# Stepwise changes to an antibody Fv against a RinA-family phage activator

Target, a RinA-family phage transcriptional activator from Garciella nitratireducens (possibly one domain of it): MNNMYKKTIRLLGDYNAMKAHIQKLKRDIENIDYIGVSASSTEDTVSKTNKFYSAVENEVVDREKFVENTTKEIKRLELEVKNIDEAYKILSDKEKKVIKLKYFETNNNEWFKIAWKVGYSEQHCRRIRNHAVKKMEKVIFGK

Starting binder, an antibody Fv with heavy chain H: and light chain L:, each numbered sequentially: VH: QVQLVQSGAEVKKPGASVKVSCETSGYTSTNFLISWVRQAPGHGLEWMGWIHFKSGSTNYAQKLQGRVTMTTDTSTSTAYMELRSLRSDDTAVYYCARNDLITRAMFYWGQGTLVTVSS VL: DIQMTQSPSSVSASVGDRVTITCRASQGVGYLLAWFQHKPGKAPKLLIYAAALLQSGVPSRFSGSGSGTDFTLTISSLQPEDFATYYCQQNRQLPLTFGQGTRLEIK

Folding the sequences together gives this model.
Amino acid sequence: MNNMYKKTIRLLGDYNAMKAHIQKLKRDIENIDYIGVSASSTEDTVSKTNKFYSAVENEVVDREKFVENTTKEIKRLELEVKNIDEAYKILSDKEKKVIKLKYFETNNNEWFKIAWKVGYSEQHCRRIRNHAVKKMEKVIFGK
Amino acid sequence: QVQLVQSGAEVKKPGASVKVSCETSGYTSTNFLISWVRQAPGHGLEWMGWIHFKSGSTNYAQKLQGRVTMTTDTSTSTAYMELRSLRSDDTAVYYCARNDLITRAMFYWGQGTLVTVSS
Amino acid sequence: DIQMTQSPSSVSASVGDRVTITCRASQGVGYLLAWFQHKPGKAPKLLIYAAALLQSGVPSRFSGSGSGTDFTLTISSLQPEDFATYYCQQNRQLPLTFGQGTRLEIK
């Protein structure tokens, strides 16, 4: 009961980090190049890259295992994010705004800033957060 | 954004050769593979082979070994596929596609080039 | 060569239906399996790579599962734009090989 409430707070606090980690893992597995802002300065070092791609051609077992392990971790993280997203959908409009500002936005997680944006006292915002987290806990961990 | 733009449709006689181009853009590294894939009318997709864009190293499907040559020109960012000794069953839409090095999946595709071989 | 066998060869379905397509490899390919959508007159489009990873810009109604020899593509709620031919492809070893395709048609 108290343990699952604390776990829900921890998951909400990790939400952005999990999404960022999914994107990093996707970049690792996709190995995709693209043109950036300073594209004119981003040329490969030729002699060292020849060894890399030859090793990849000859190391099918290592490539297969890397793809497997990375895909499994991406799917695990995606499920955790999905569970948070589904729990968020059941919240009232007031609850959604407080949870979004507190946990999902990167720059506005101080209670005085949240209170200013939603038009409530800090104490009332914390009360709204507590009720929201209890609802989300039931969706994420309940049966 | 990565783009692959292919040369236009071609009509050939049996025994001739065709060379299809695939101009690549929207990348900062040449360390990728270009596959060539074809689809004959009423048939599925068939992988023909690939070339490592930077090194020019190739692997061809065995059924086409000896008839196909893939090359690159890094100065124009273009890959080429030449198919020789054309037969009527070489009539197909020919695609270039870019594979990544790790998953080998074909993330980006050219628009296709129809090659018709008719007597 | 690794042969890829798709089932069924064709599916007749209505908008809103759940559709599953299976793909079987003649040898294990681990997670090195991709799914493509192909519409007449257009290039093939990557939907799924590494058996289960959704390509950027592909709707979430598409999902992939499986590993080794048996793989499934699922469309959870069919849309009008989903009528196409679907191909699996193994990426474990050369030659890269496609399944024969599954044609998804309007009922």

Nothing here was measured at the bench: the structures and the binding effects alike are computational predictions.

1. The first step made two changes in the second heavy-chain loop, H:p.His52Lys/H:p.Ser57Ala. Neither H:His52 nor H:Ser57 held a steady contact with the target. All told, the double variant was predicted to bind the target more strongly than the starting design, and it became the incumbent. The new H:Lys52 and H:Ala57 made no steady contact either, though the modelled pose shifted. The contacts don't explain the gain, and because the changes came together, neither can claim it.

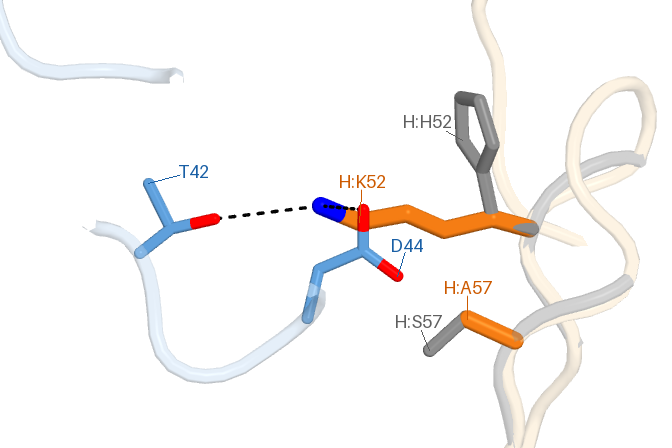
The old binder laid onto the new pose around H:p.His52Lys/H:p.Ser57Ala, with old side chains gray, new ones orange and target residues Thr42 and Asp44 blue. The close-ups each come from a single predicted structure, whose polar contacts are dashed; the discussion ignores those that don't recur across predictions.

2. The next step moved to the first light-chain loop with L:p.Tyr31Thr. In the incumbent, L:Tyr31 lay against target Glu68, Thr71 and Lys72. The L:p.Tyr31Thr mutation was predicted to compromise affinity for the target severely, so the incumbent stayed. The model could not place the variant with confidence, so there were no new contacts to read. Threonine is much smaller and has no aromatic ring, so it probably could not cover the same three residues.

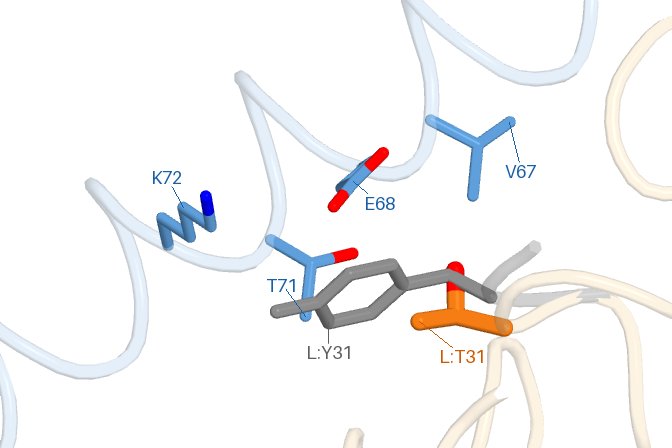
Close-up of L:p.Tyr31Thr with target residues Val67, Glu68, Thr71 and Lys72.

3. Then came L:p.Leu53Gln, in the second light-chain loop. L:Leu53 rested on target Thr71 and Ile74. The L:p.Leu53Gln variant was predicted to engage the target far less strongly than the incumbent did, and it was dropped. Again, no trustworthy placement came out of the model. The likely reason is polarity: glutamine put an amide where a greasy side chain had been meeting an isoleucine.

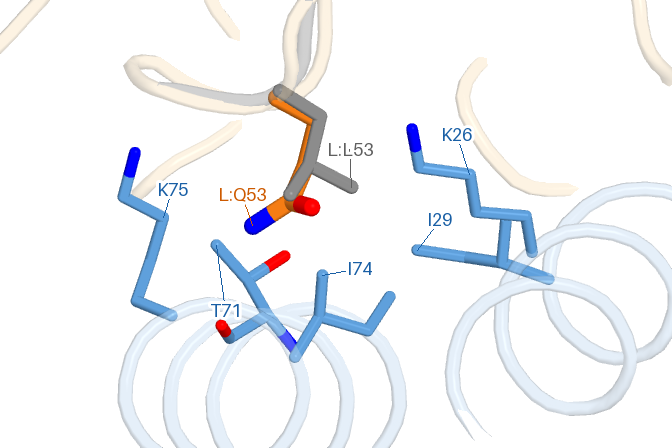
The L:p.Leu53Gln variant laid onto the earlier design's pose, with target residues Lys26, Ile29, Thr71, Ile74 and Lys75.

4. The fourth step turned to the third heavy-chain loop with H:p.Arg104Tyr. H:Arg104 leaned on target Arg63, so two positive charges sat close together. All told, the H:p.Arg104Tyr variant was predicted to bind the target far more strongly, and it became the incumbent. H:Tyr104 kept the contact with target Arg63, presumably without the repulsion. The pose also shifted: H:Ile102 gained target Phe52 but lost Ile32, and L:Leu32 now reached Arg63.

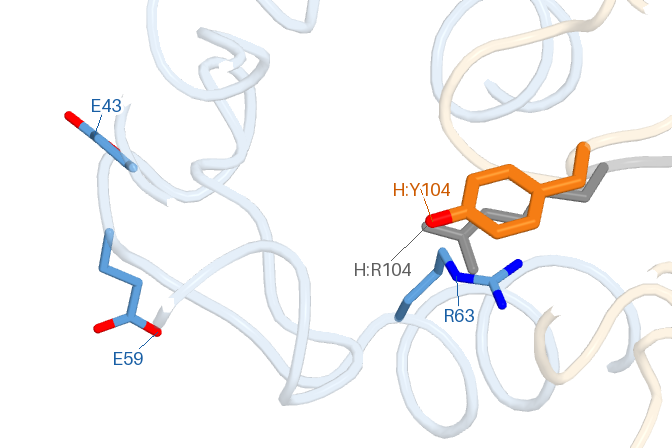
Close-up of H:p.Arg104Tyr with target residues Glu43, Glu59 and Arg63.

5. Two light-chain positions changed together next, L:p.Tyr49Trp/L:p.Leu53Glu. L:Tyr49, a framework residue, made a hydrogen bond to target Glu30 and lay against it, while L:Leu53 still covered Thr71 and Ile74. The double mutation was predicted to compromise affinity for the target badly, and the incumbent stood. Neither new residue could be placed reliably. A charged glutamate probably suited the greasy spot at 53 poorly, but this step can't separate its effect from that of the tryptophan.

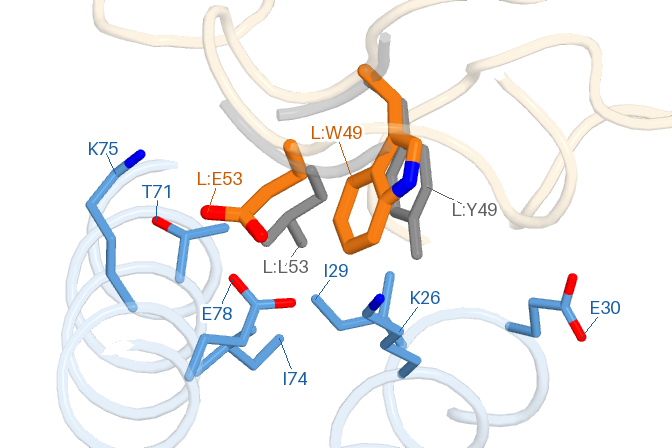
Close-up of L:p.Leu53Glu/L:p.Tyr49Trp with target residues Lys26, Ile29, Glu30, Thr71, Ile74, Lys75 and Glu78.

6. The sixth step was H:p.Thr30Arg, in the first heavy-chain loop, where H:Thr30 had no steady contact. The H:p.Thr30Arg variant was predicted to engage the target about as strongly as the incumbent did, and it was not carried forward. H:Arg30 found no steady partner either. Its added charge probably had nothing close enough to act on.

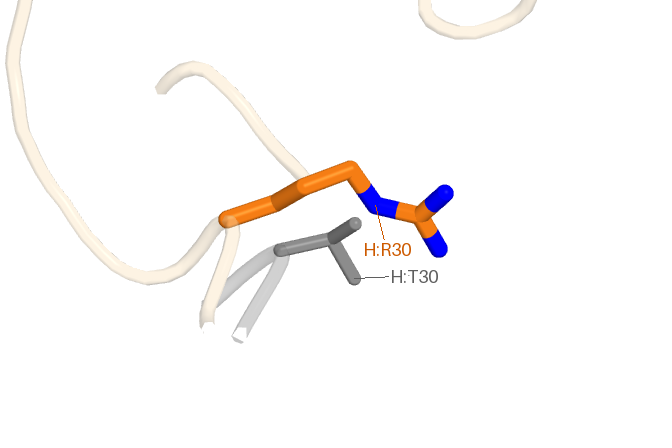
Close-up of H:p.Thr30Arg, with no target residue close enough to be drawn.

7. Next was L:p.Ala52Leu, beside the leucine at 53. L:Ala52 touched target Lys75 and made a hydrogen bond to it through its own backbone. All told, the L:p.Ala52Leu variant was predicted to bind the target about equally well, and the incumbent remained. L:Leu52 reached both Thr71 and Lys75, but the backbone hydrogen bond no longer appeared. Elsewhere, H:Ile102 picked up target Ile32 while L:Tyr31 let go of Thr71. The gains and losses may simply have offset each other.

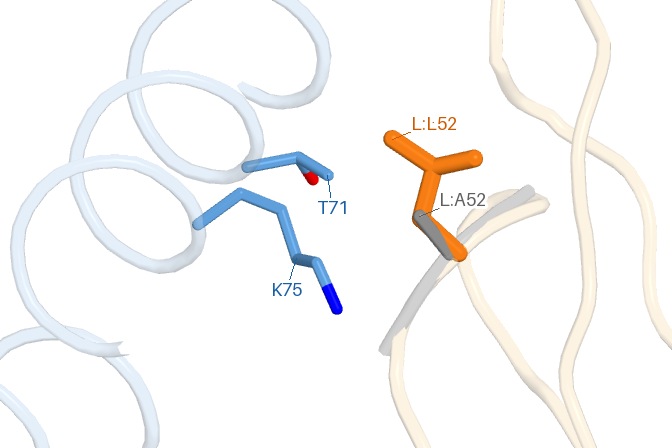
Close-up of L:p.Ala52Leu with target residues Thr71 and Lys75.

8. The eighth step was L:p.Asn91Leu, in the third light-chain loop. L:Asn91 made a hydrogen bond to target Arg63 through its backbone, not its side chain. The L:p.Asn91Leu mutation was predicted to spare affinity for the target, with no real difference, and the incumbent was kept. L:Leu91 made the same backbone hydrogen bond, which likely explains why swapping the side chain mattered so little.

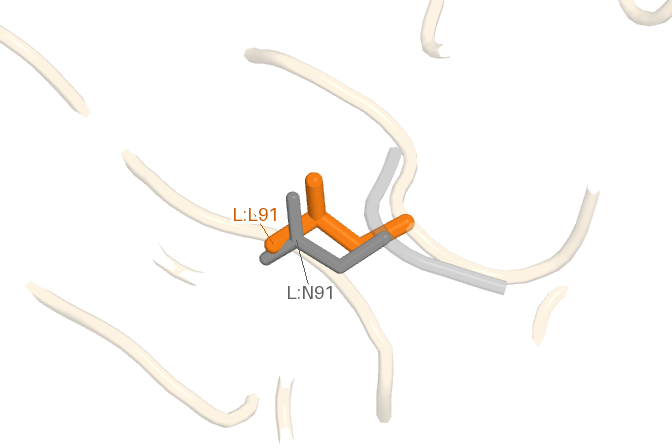
Close-up of L:p.Asn91Leu, with no target residue close enough to be drawn.

9. The leucine at 52 came back with a partner in H:p.Ser55Gly/L:p.Ala52Leu. H:Ser55 had no steady contact, and L:Ala52 held Lys75 as before. The double variant was predicted to engage the target about as strongly as the incumbent did, and it was set aside. H:Gly55 stayed clear of the target, while L:Leu52 again covered Thr71 and Lys75 without the backbone hydrogen bond. The pair did no better than the leucine alone had done.

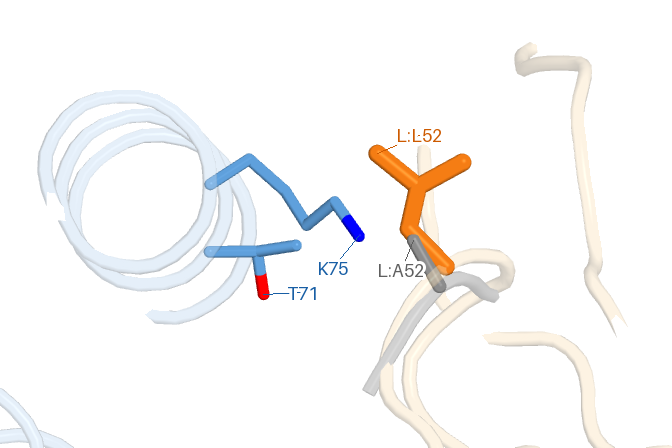
Close-up of L:p.Ala52Leu, from the paired variant, with target residues Thr71 and Lys75.

10. The tenth step was H:p.Ser29Ala, in the first heavy-chain loop. H:Ser29 only grazed target Ile32 and Asp33. All told, the H:p.Ser29Ala variant was predicted to bind the target no differently to any meaningful degree, and the incumbent stayed. H:Ala29 made no steady contact. The serine's touch was probably too light for its loss to count.

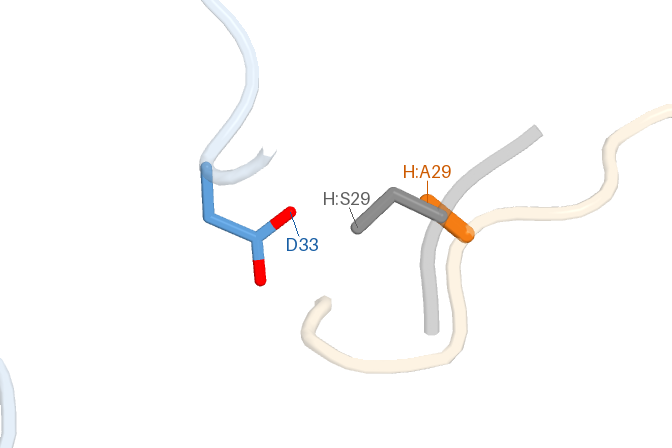
The old binder laid onto the new pose around H:p.Ser29Ala, with target residue Asp33.

11. Another pair followed, H:p.Ala57Pro/L:p.Tyr49Glu. H:Ala57 brushed target Ser41, and L:Tyr49 still had its hydrogen bond and contact with Glu30. The double mutation was predicted to compromise affinity for the target severely, and the incumbent held. Neither new side chain had a dependable placement. A glutamate facing target Glu30 would be expected to repel it, but the proline came along too, so the blame can't be assigned.

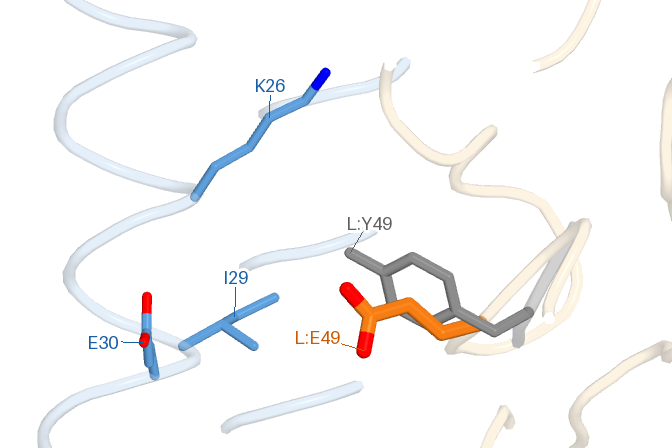
Close-up of L:p.Tyr49Glu with target residues Lys26, Ile29 and Glu30.

12. The twelfth step was H:p.Phe107Lys, in the third heavy-chain loop, where H:Phe107 lay against target Glu30. The H:p.Phe107Lys variant was predicted to engage the target more strongly than the incumbent did, and it took over as the incumbent. H:Lys107 formed a salt bridge with Glu30, and H:Ile102 added a contact with Ile32. Opposite charge probably served this acidic residue better than a greasy ring.

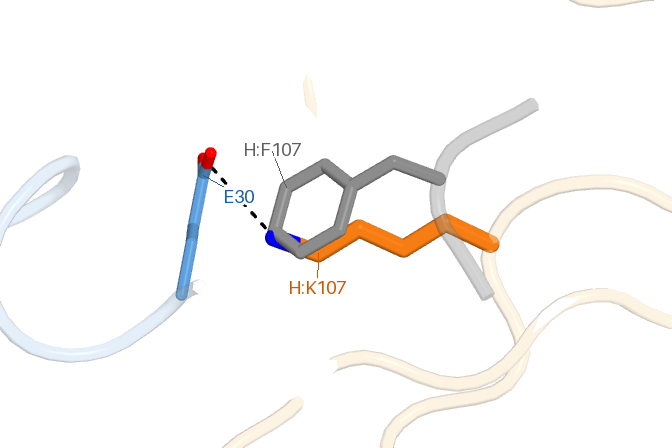
Close-up of H:p.Phe107Lys with target residue Glu30.

13. Next came L:p.Leu32Ile, a subtle change in the first light-chain loop. L:Leu32 sat against target Arg63, Glu64 and Val67. All told, the L:p.Leu32Ile variant was predicted to bind the target more weakly, and the incumbent stayed. L:Ile32 touched the same three residues, so the contacts don't explain the loss. The two side chains are equally greasy and differ only in where they branch, so shape may be the issue.

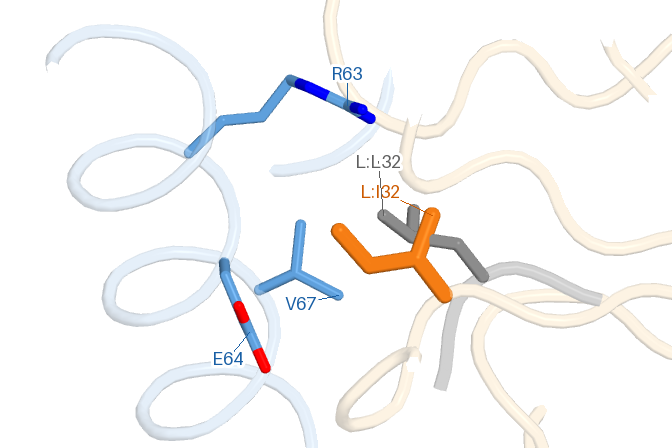
Close-up of L:p.Leu32Ile with target residues Arg63, Glu64 and Val67.

14. The fourteenth step was L:p.Leu94Ala, in the third light-chain loop, where L:Leu94 had no steady contact. The L:p.Leu94Ala mutation was predicted to spare affinity for the target, leaving it about the same, and the change was not adopted. L:Ala94 touched nothing steadily either, so trimming the side chain probably cost nothing at the interface.

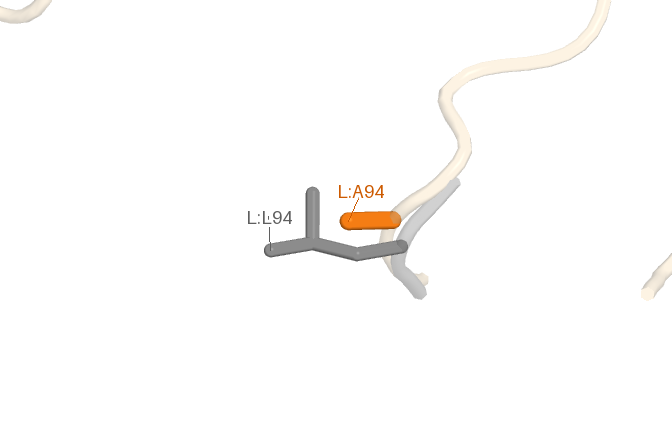
The old binder laid onto the new pose around L:p.Leu94Ala, with no target residue close enough to be drawn.

The overall best was therefore the incumbent from the twelfth step, carrying H:p.His52Lys/H:p.Ser57Ala/H:p.Arg104Tyr/H:p.Phe107Lys. It was predicted to bind far more strongly than the starting design.

Final binder: VH: QVQLVQSGAEVKKPGASVKVSCETSGYTSTNFLISWVRQAPGHGLEWMGWIKFKSGATNYAQKLQGRVTMTTDTSTSTAYMELRSLRSDDTAVYYCARNDLITYAMKYWGQGTLVTVSS VL: DIQMTQSPSSVSASVGDRVTITCRASQGVGYLLAWFQHKPGKAPKLLIYAAALLQSGVPSRFSGSGSGTDFTLTISSLQPEDFATYYCQQNRQLPLTFGQGTRLEIK

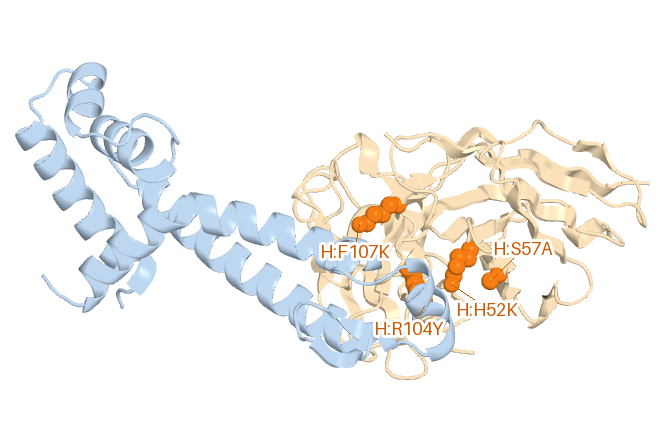
The whole final complex, target pale blue and binder pale orange, with side chains that differ from the start as orange spheres.

So what does this target want from a binder? The predictions favor a greasy light-chain patch: leucine at L:53 over Thr71 and Ile74, leucine rather than isoleucine at L:32, and a broad aromatic at L:Tyr31. In the heavy chain, they favor an uncharged aromatic at H:104 beside Arg63 and a positive charge at H:107 facing Glu30. H:Ile102 sat among Ile29, Ile32, Phe52 and Phe66, and L:Arg92 paired with Glu64, but neither was ever varied. H:Lys52 touched Glu43 in the final model, though its benefit remains tied to H:Ala57.

What to avoid is a positive charge against Arg63 and a polar side chain at L:53. Replacing L:Tyr49 looks risky, but both attempts included a second change. L:91 tolerated a new side chain, its contact being through the backbone, and H:29, H:30, L:52 and L:94 were similarly forgiving of the single changes tried.